Biochemist: Which surface does this antibody Fv cover on its target, a cystatin domain-containing protein from Amphimedon queenslandica?

The target sequence is: MEPTIPGEFVKERPADDGIQKIADKVKVAVEEQSGRKFTEFKAIAFRSQVVAGVNYIIKVCVGHGKNDYIMLRVFENLDGEVTLTSYELDKKKDDPIEVSD

The starting Fv is: VH: QVQLVQSGAEVKKPGASVKVSCKASGYSSKKYYMHWVRQAPGQGLEWMGRIDPFDDTTKYAPRLQDRVTMTRDTSTSTVYMELSSLRSEDTAVYYCARSDNRLIPGEPTDFYWGQGTTVTVSS VL: DVVMTQSPLSLPVTLGQPASISCKSSQSLLSYLGFNSLNWFQQRPGQSPRRLIYKGSNRDSGVPDRFSGSGSGTDFTLKISRVEAEDVGVYYCMQSHQPPRTFGQGTRLEIK

Predicted structure:
């Protein structure tokens, strides 16, 4: 067996169309788990970590209020399948993307 | 209940192309990867590729990438696999199969197969 | 490509007796999230394959509990605790860890 050694999380970067697609893949899961419905779901920033796959932490704008941001933790495996590993609601635009739980 | 229904059997000559369809019936709010897998007579299973429902990007098996094309018609929930430059060794049953494109820890995943489409390539 | 190697390729079994099928991968299938991206399929004569096991050890819906999957990393086993006549067919392991997805060669289970 070959061990996998995780990399460090990359510093925060603006979201692009690729990150938006990852967020969109987990939108229904976060709605189901949170009981919320999101008419807006715009990824604005993210951090990433290379493992056997990629871990993402994505800040998503879900409305126009001060607390209308959420953080998504998403794992994308080498096959391109994504897993929502956790989320945080009611975040602010300027909240830093923290890598620790 | 979701079912995958494939187009009917085909007989082709070497050098021709074949296009097989796979249509999902039933209700689902999820978007699913659609895979194609083939099985030559008396042989095992060979993954050919898959199409991502979010942006229609594809991944193909390297052995087939020059000859296979997968496309999707969103209006009919139908996926197509086209294999060109057919040879006798392409004689096989061609299956579509659907997998979840998202995984939730601790929850079961879905994986369903179509009924198969026999393609015979003979001179 | 990840190479999947099954053994045995042919498995004659007496009804009611256990059966065991090995699948070895050329590299680890353990995902970052701690599950193995290893699937087992059953193909009865003349039928499409049907999934039995996902994530190495989880039974799919409607699969009898006499089927179990075990193993981790590169070494996996499918067991049938008591073989029944309806279990005749070919069994395949498949890795979904990285593309291209690859299958083992298949194990033909027959009642002797």
């Amino acid at each position: 067996m070959e061990p996998t050694i995780p990399g460090e999380f990359v510093k925060e970067r603006p979201a692009d169309d690729g990150i938006q697609k990852i967020a969109d893949k987990v939108k229904v899961a976060v709605e189901e788990q949170s009981g919320r419905k999101f008419t807006e779901f715009k990824a604005i920033a993210f951090r990433s970590q290379v493992v056997a796959g990629v871990n993402y932490i994505i800040k998503v704008c879900v409305g126009h209020g001060k607390n209308d941001y959420i953080m998504l933790r998403v794992f994308e495996n080498l096959d391109g399948e994504v897993t929502l590993t956790s989320y945080e609601l009611d975040k602010k635009k300027d909240d830093p993307i923290e890598v620790s739980d | 209940q979701v079912q995958l229904v494939q187009s009917g059997a085909e007989v082709k000559k070497p050098g021709a192309s074949v296009k097989v369809s796979c249509k999902a019936s039933g209700y689902s709010s999820k978007k699913y990867y659609m895979h194609w897998v083939r099985q030559a007579p008396g042989q095992g299973l060979e993954w050919m590729g898959r199409i991502d429902p979010f942006d229609d990007t594809t991944k193909y098996a390297p052995r087939l990438q020059d000859r296979v094309t997968m496309t999707r018609d969103t209006s009919t929930s139908t996926v197509y696999m086209e294999l060109s430059s057919l040879r006798s060794e392409d004689t096989a049953v061609y299956y579509c199969a659907r997998s979840d494109n998202r995984l939730i820890p601790g929850e079961p995943t879905d994986f369903y197969w179509g009924q198969g489409t026999t393609v015979t390539v003979s001179s | 490509d990840v190479v999947m190697t099954q053994s045995p390729l042919s498995l004659p079994v007496t009804l009611g007796q256990p059966a065991s099928i090995s699948c070895k991968s050329s590299q680890s299938l353990l995902s970052y999230l701690g599950f193995n991206s290893l699937n087992w399929f059953q193909q009865r004569p003349g039928q499409s394959p049907r999934r039995l096991i996902y994530k190495g050890s989880n039974r799919d819906s409607g699969v009898p509990d006499r089927f179990s999957g075990s193993g981790s990393g590169t070494d996996f086993t499918l067991k049938i605790s008591r073989v029944e006549a309806e279990d005749v067919g070919v069994y395949y392991c498949m890795q979904s860890h990285q593309p291209p997805r690859t299958f083992g060669q298949g194990t033909r289970l027959e009642i002797k």

Structural biologist: It covers one side of a helix and the neighboring strands and loops. The heavy chain meets the helix around target Lys21 and Lys25, the light chain lies over target Val51 and Phe75, and both reach the stretch from target Leu78 to Thr85. Numbering runs sequentially along each chain, with no antibody scheme. All structures and outcomes here are predictions, so experiments might show something different.

Biochemist: What is the verdict on heavy-chain Y33R/L103F: tighter, looser or the same binding?

Structural biologist: Far looser, by prediction. In the starting design, heavy-chain Tyr33 hydrogen-bonds to the backbone of target Gly80 and rests against Glu81, while heavy-chain Leu103 sits on target Thr83. The variant cannot be placed reliably, and neither swap can be blamed alone. The start remains the current lead.

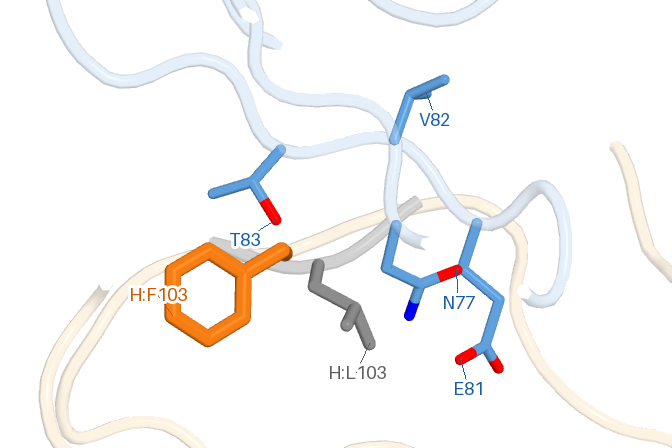
Heavy-chain L103F is overlaid on the earlier pose, with the old side chain gray, the new one orange, and target Asn77, Glu81, Val82 and Thr83 blue. Each close-up shows one of several predicted models, with close polar atoms joined by dashes; a bond that most other predictions lack is treated as absent in the text.

Biochemist: Does light-chain Y32H reduce affinity for the target?

Structural biologist: Yes, predicted affinity falls. This CDR-L1 tyrosine lies against target Val51, Asn55 and Phe75 and hydrogen-bonds to Asn55. Histidine yields no dependable pose, perhaps because its smaller, more polar ring cannot both cover the hydrophobic patch and reach the asparagine.

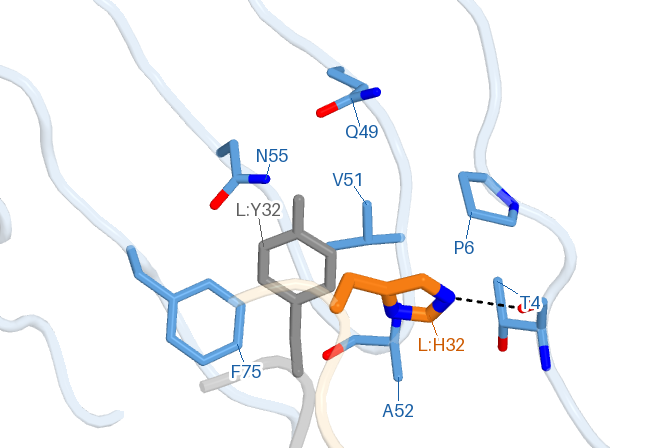
Light-chain Y32H is shown with target Val51, Asn55 and Phe75.

Biochemist: Would heavy-chain D100N with light-chain S96R be preferred over the current lead?

Structural biologist: No, the lead is expected to bind far better. Heavy-chain Asp100 has no consistent target contact, and light-chain Ser96 only grazes target Asn77. The variant's placement is uncertain, and those sparse contacts do not explain the loss.

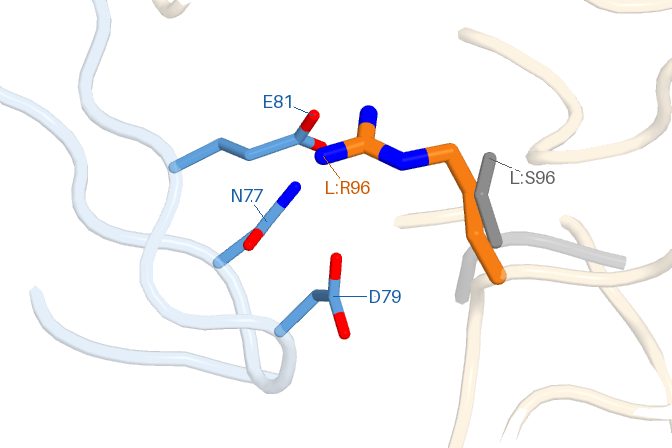
Light-chain S96R is overlaid on the earlier pose beside target Asn77, Asp79 and Glu81.

Biochemist: Is heavy-chain D100H tighter, looser or the same?

Structural biologist: About the same, as modelled. The histidine brushes target Glu81, and heavy-chain Tyr33 gains a hydrogen bond to the backbone of target Asp79. However, heavy-chain Arg102 loses its salt bridge to target Glu32, and heavy-chain Leu103 leaves target Thr83. These changes may cancel, and the swap is not kept.

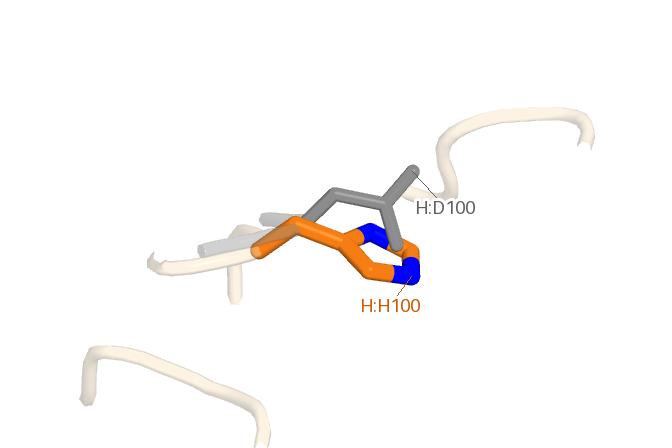
Heavy-chain D100H is shown with no target residue close enough to draw.

Biochemist: Does light-chain Y32L lower affinity?

Structural biologist: Yes, computed affinity drops sharply, and no trustworthy pose emerges. Leucine is hydrophobic, but it offers neither a flat ring for target Val51 and Phe75 nor a hydroxyl for target Asn55. Hydrophobicity alone seems insufficient here.

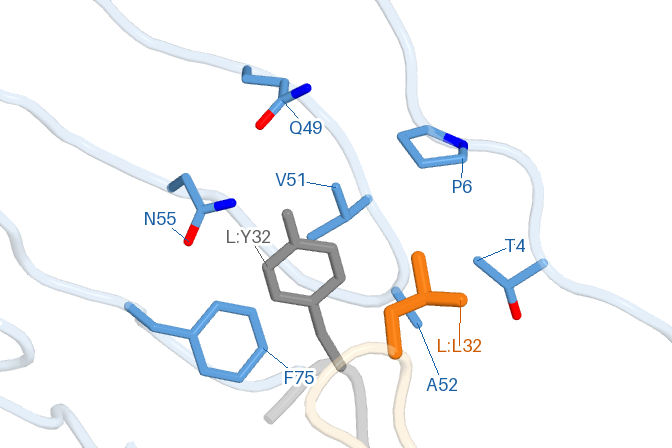
Light-chain Y32L is overlaid on the earlier pose near target Val51, Asn55 and Phe75.

Biochemist: Would heavy-chain D52Q engage the target better than the current lead?

Structural biologist: No, the predictions strongly prefer the lead. This CDR-H2 aspartate forms a salt bridge with target Lys25 on the helix. Glutamine is longer and neutral, so losing the charge pair plausibly explains why the variant has no settled placement.

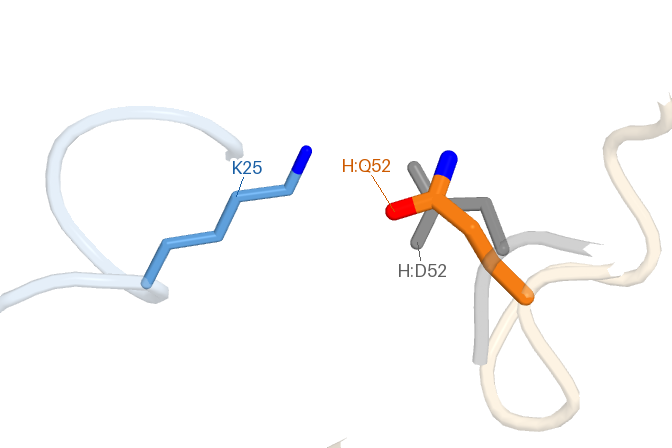
Heavy-chain D52Q is overlaid on the earlier pose beside target Lys25.

Biochemist: What is the verdict on light-chain S28F?

Structural biologist: Predicted binding is about the same. The serine has no regular partner, whereas phenylalanine reaches target Met1 and Pro3. Meanwhile, light-chain Leu33 loses contact with target Thr85. Touching a possibly mobile chain end may be worth little, and the lead stands.

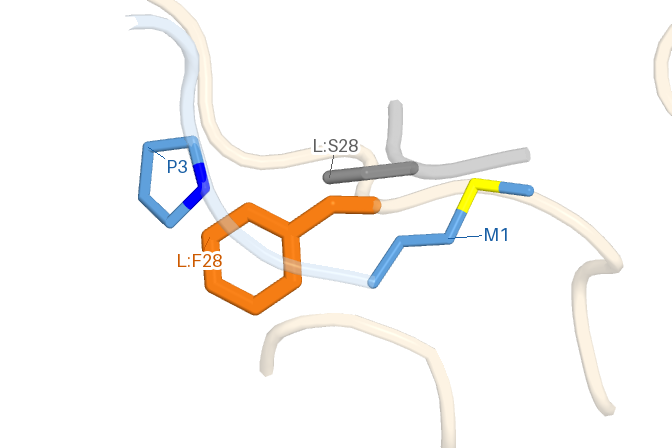
Light-chain S28F is shown with target Met1 and Pro3.

Biochemist: Does heavy-chain K31F/Y33F reduce affinity?

Structural biologist: No, predicted affinity rises greatly, and this becomes the current lead. In CDR-H1, Lys31 has no stable contact, but Phe31 lies against target Asp24 and Lys25. Heavy-chain Phe33 rests on target Gly80 without the former hydrogen bond. Heavy-chain Phe54 shifts from target Lys25 to Lys21, heavy-chain Arg102 trades target Glu32 for Lys25, and heavy-chain Leu103 loses its packing against target Thr83. A ring may suit the target lysine's hydrocarbon stem better than another positive charge does, though this variant cannot separate the swaps.

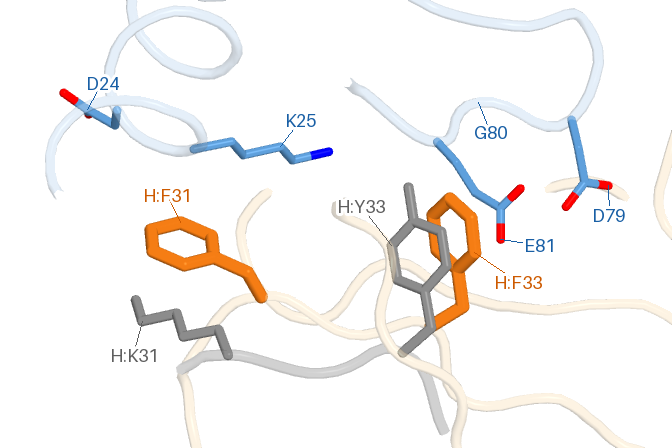
Heavy-chain K31F/Y33F is shown with target Asp24, Lys25, Asp79, Gly80 and Glu81.

Biochemist: Would light-chain H97L be preferred over this lead?

Structural biologist: No, neither is predicted to bind better, so histidine stays. In CDR-L3, it skims target Leu78 and Asp79, while leucine skims only Leu78. Heavy-chain Phe33 adds contacts with target Asp79 and Glu81, and heavy-chain Arg50 hydrogen-bonds to that aspartate's backbone, without evident benefit.

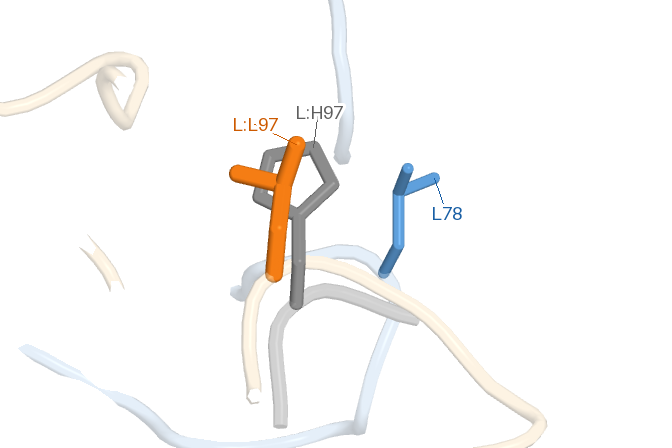
Light-chain H97L is shown with target Leu78.

Biochemist: Tighter, looser or the same for heavy-chain D55Q?

Structural biologist: Much looser in the prediction, with no reliable pose. The CDR-H2 aspartate sits against target Lys21. It forms no salt bridge there, but its negative charge probably suits this lysine-bearing side of the helix.

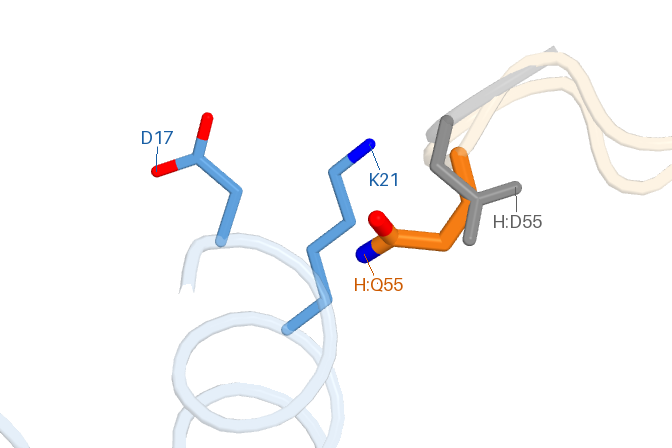
Heavy-chain D55Q is overlaid on the earlier pose near target Asp17 and Lys21.

Biochemist: Does heavy-chain F33N cost affinity?

Structural biologist: Yes, modelled affinity decreases. Phenylalanine covers target Gly80, whereas asparagine only brushes target Asp79 and Glu81. Added packing of light-chain Tyr32 and Pro99 against target Asn55 and Leu78, respectively, does not compensate. Glycine leaves the backbone exposed, which may favor a broad ring.

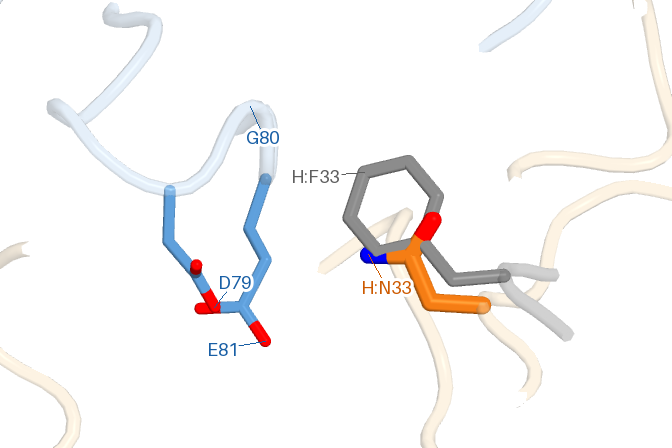
Heavy-chain F33N is shown with target Asp79, Gly80 and Glu81.

Biochemist: Would light-chain H97Y be preferred over the current lead?

Structural biologist: Yes, it is predicted to bind better and becomes the current lead. Tyrosine settles against target Leu78, which histidine and leucine hardly reach. The larger ring seems to supply useful hydrophobic contact, even though heavy-chain Leu103 loses a backbone hydrogen bond to target Thr83.

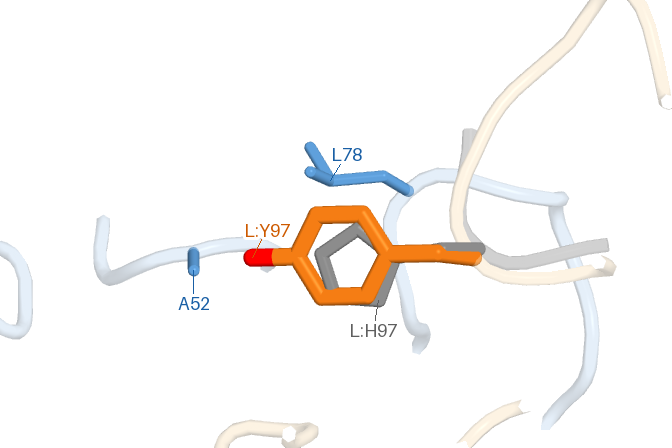
Light-chain H97Y is shown with target Ala52 and Leu78.

Biochemist: What is the verdict on heavy-chain N101I?

Structural biologist: Looser, as computed. This CDR-H3 asparagine makes a backbone-to-backbone hydrogen bond with target Val82, while isoleucine merely grazes target Glu81 and Val82. Neighboring heavy-chain Arg102 and Leu103 also lose packing there, although gains elsewhere include a salt bridge from heavy-chain Asp55 to target Lys25. The branched side chain may disturb the loop shape needed for backbone pairing.

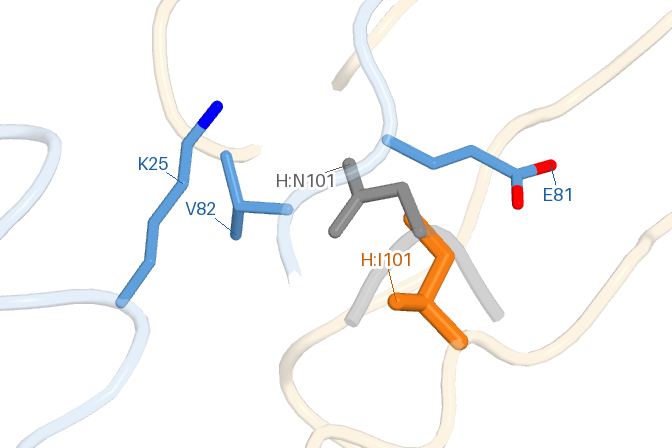
Heavy-chain N101I is shown with target Lys25, Glu81 and Val82.

Biochemist: Does light-chain S96Y reduce affinity?

Structural biologist: Yes, it is expected to. Serine lightly touches target Asp79 and Glu81. Tyrosine presses against Glu81, and heavy-chain Leu103 regains its backbone hydrogen bond to target Thr83. These gains do not explain the decline, though bulk beside the acidic residues could hinder their hydration.

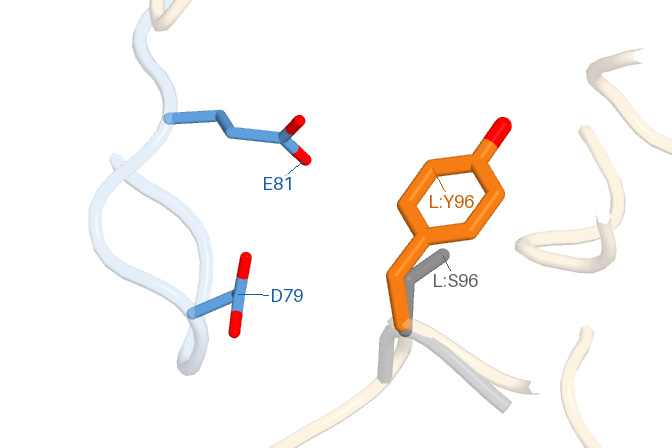
Light-chain S96Y is shown with target Asp79 and Glu81.

Biochemist: Would light-chain Y32K/Y97A be preferred for engaging the target?

Structural biologist: No, the lead binds far better in the predictions. Light-chain Lys32 keeps contact with target Phe75 but loses Val51 and the hydrogen bond to Asn55. Light-chain Ala97 scarcely reaches target Leu78 and Asp79, although light-chain Pro99 now meets Leu78. Losing either ring could contribute.

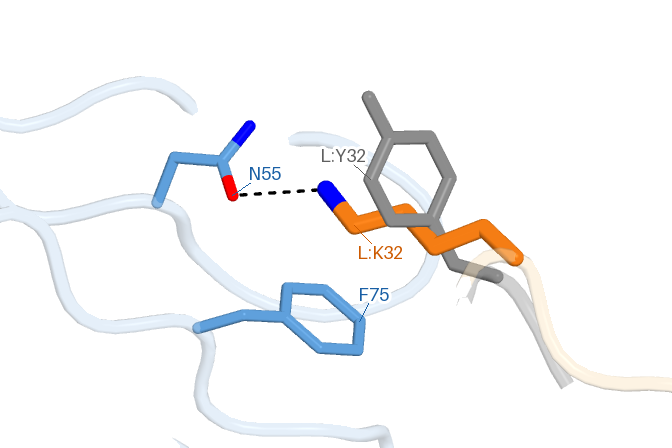
Light-chain Y32K is shown with target Asn55 and Phe75, with the old binder overlaid on the new pose.

Biochemist: Is heavy-chain R102V tighter, looser or the same?

Structural biologist: Tighter, by prediction, making it the current lead. Arginine contacts target Lys25 and Val82, while valine keeps only Lys25, and heavy-chain Phe31 loses target Asp24. However, heavy-chain Leu103 now rests on target Thr83 and pairs backbones with target Leu84, which heavy-chain Ile104 also contacts. A compact, uncharged residue that favors extended backbones may help CDR-H3 lie along the target strand.

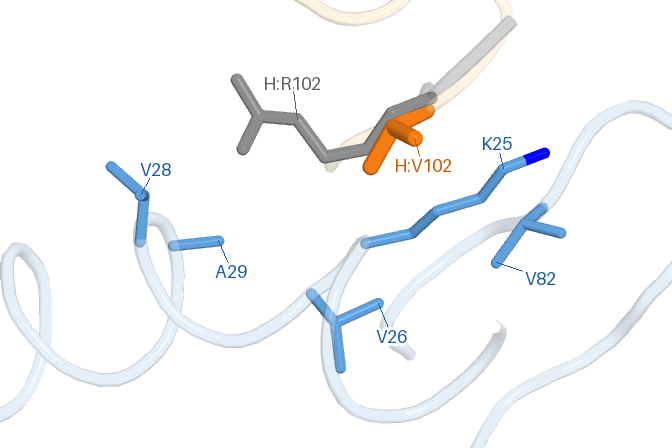
Heavy-chain R102V is shown with target Lys25, Val26, Val28, Ala29 and Val82.

Biochemist: Does heavy-chain F31W with light-chain S28M lower affinity?

Structural biologist: No, predicted affinity holds about steady. Tryptophan lies on target Lys25 as phenylalanine does, and methionine, like serine, finds no lasting partner. The heavy chain gains contacts with target Asp24, Val26 and Thr85, but light-chain Tyr97 loses a backbone hydrogen bond with target Asp79. Neither swap is kept.

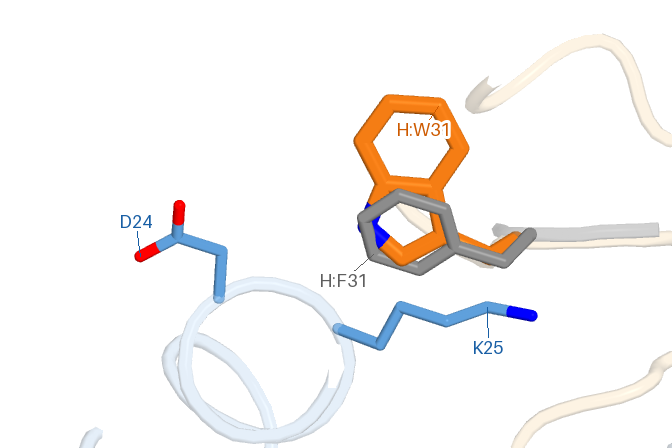
Heavy-chain F31W is shown with target Asp24 and Lys25.

Biochemist: Would heavy-chain F33Y be preferred over the current lead?

Structural biologist: No, their modelled binding is about equal, so phenylalanine stays. Tyrosine replaces packing against target Gly80 with hydrogen bonds to the backbones of target Asp79 and Gly80. Either ring serves, suggesting that heavy-chain K31F drives the earlier paired gain, although other positions now differ too.

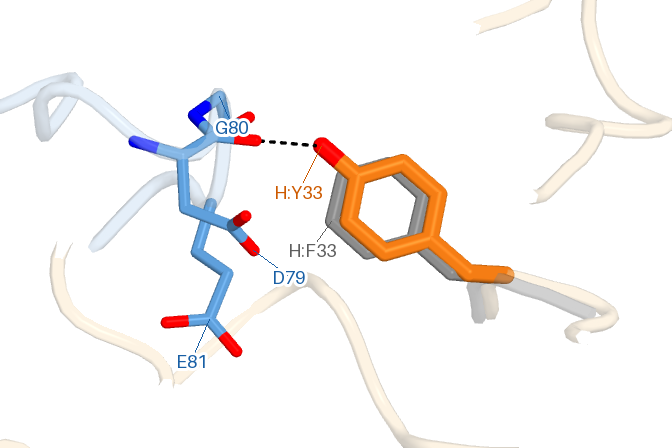
Heavy-chain F33Y is shown with target Asp79, Gly80 and Glu81.

Biochemist: Which variant ranks highest overall?

Structural biologist: The one carrying heavy-chain K31F/Y33F/R102V and light-chain H97Y. It is predicted to bind far better than the start, with a confidently modelled interface.

Its sequence is: VH: QVQLVQSGAEVKKPGASVKVSCKASGYSSKFYFMHWVRQAPGQGLEWMGRIDPFDDTTKYAPRLQDRVTMTRDTSTSTVYMELSSLRSEDTAVYYCARSDNVLIPGEPTDFYWGQGTTVTVSS VL: DVVMTQSPLSLPVTLGQPASISCKSSQSLLSYLGFNSLNWFQQRPGQSPRRLIYKGSNRDSGVPDRFSGSGSGTDFTLKISRVEAEDVGVYYCMQSYQPPRTFGQGTRLEIK

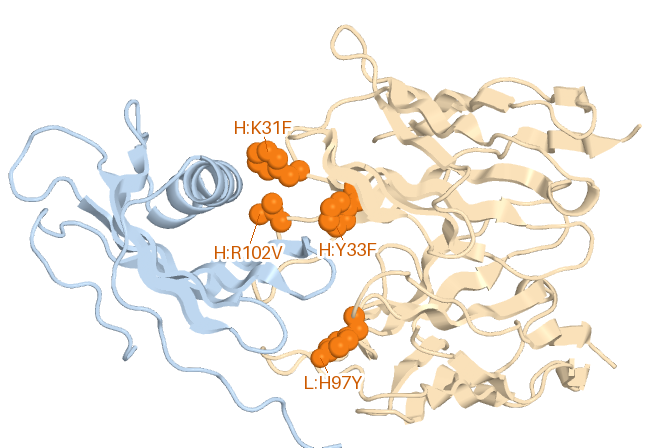
The whole final complex shows the target in pale blue and the binder in pale orange, with side chains that differ from the start as orange spheres.

Biochemist: What does this target want from a binder?

Structural biologist: At the helix, the predictions favor an aromatic ring at heavy-chain position 31, with heavy-chain Asp52, Phe54 and Asp55 around target Lys21 and Lys25. Heavy-chain position 33 suits phenylalanine or tyrosine beside target Gly80. Heavy-chain Asn101 and a compact Val102 appear to support backbone pairing with target Val82 and Leu84.

They also favor light-chain Tyr32 against target Val51, Asn55 and Phe75, and light-chain Tyr97 against target Leu78. Light-chain Arg101 forms salt bridges with target Asp79 and Glu81, though no swap tests it.

The predictions argue against replacing either CDR-H2 aspartate with glutamine, giving up light-chain Tyr32 or the ring at heavy-chain 33, placing isoleucine at heavy-chain 101, or adding bulk at light-chain 96. Extra contacts alone, such as those at the target's N-terminus, do not ensure better predicted binding.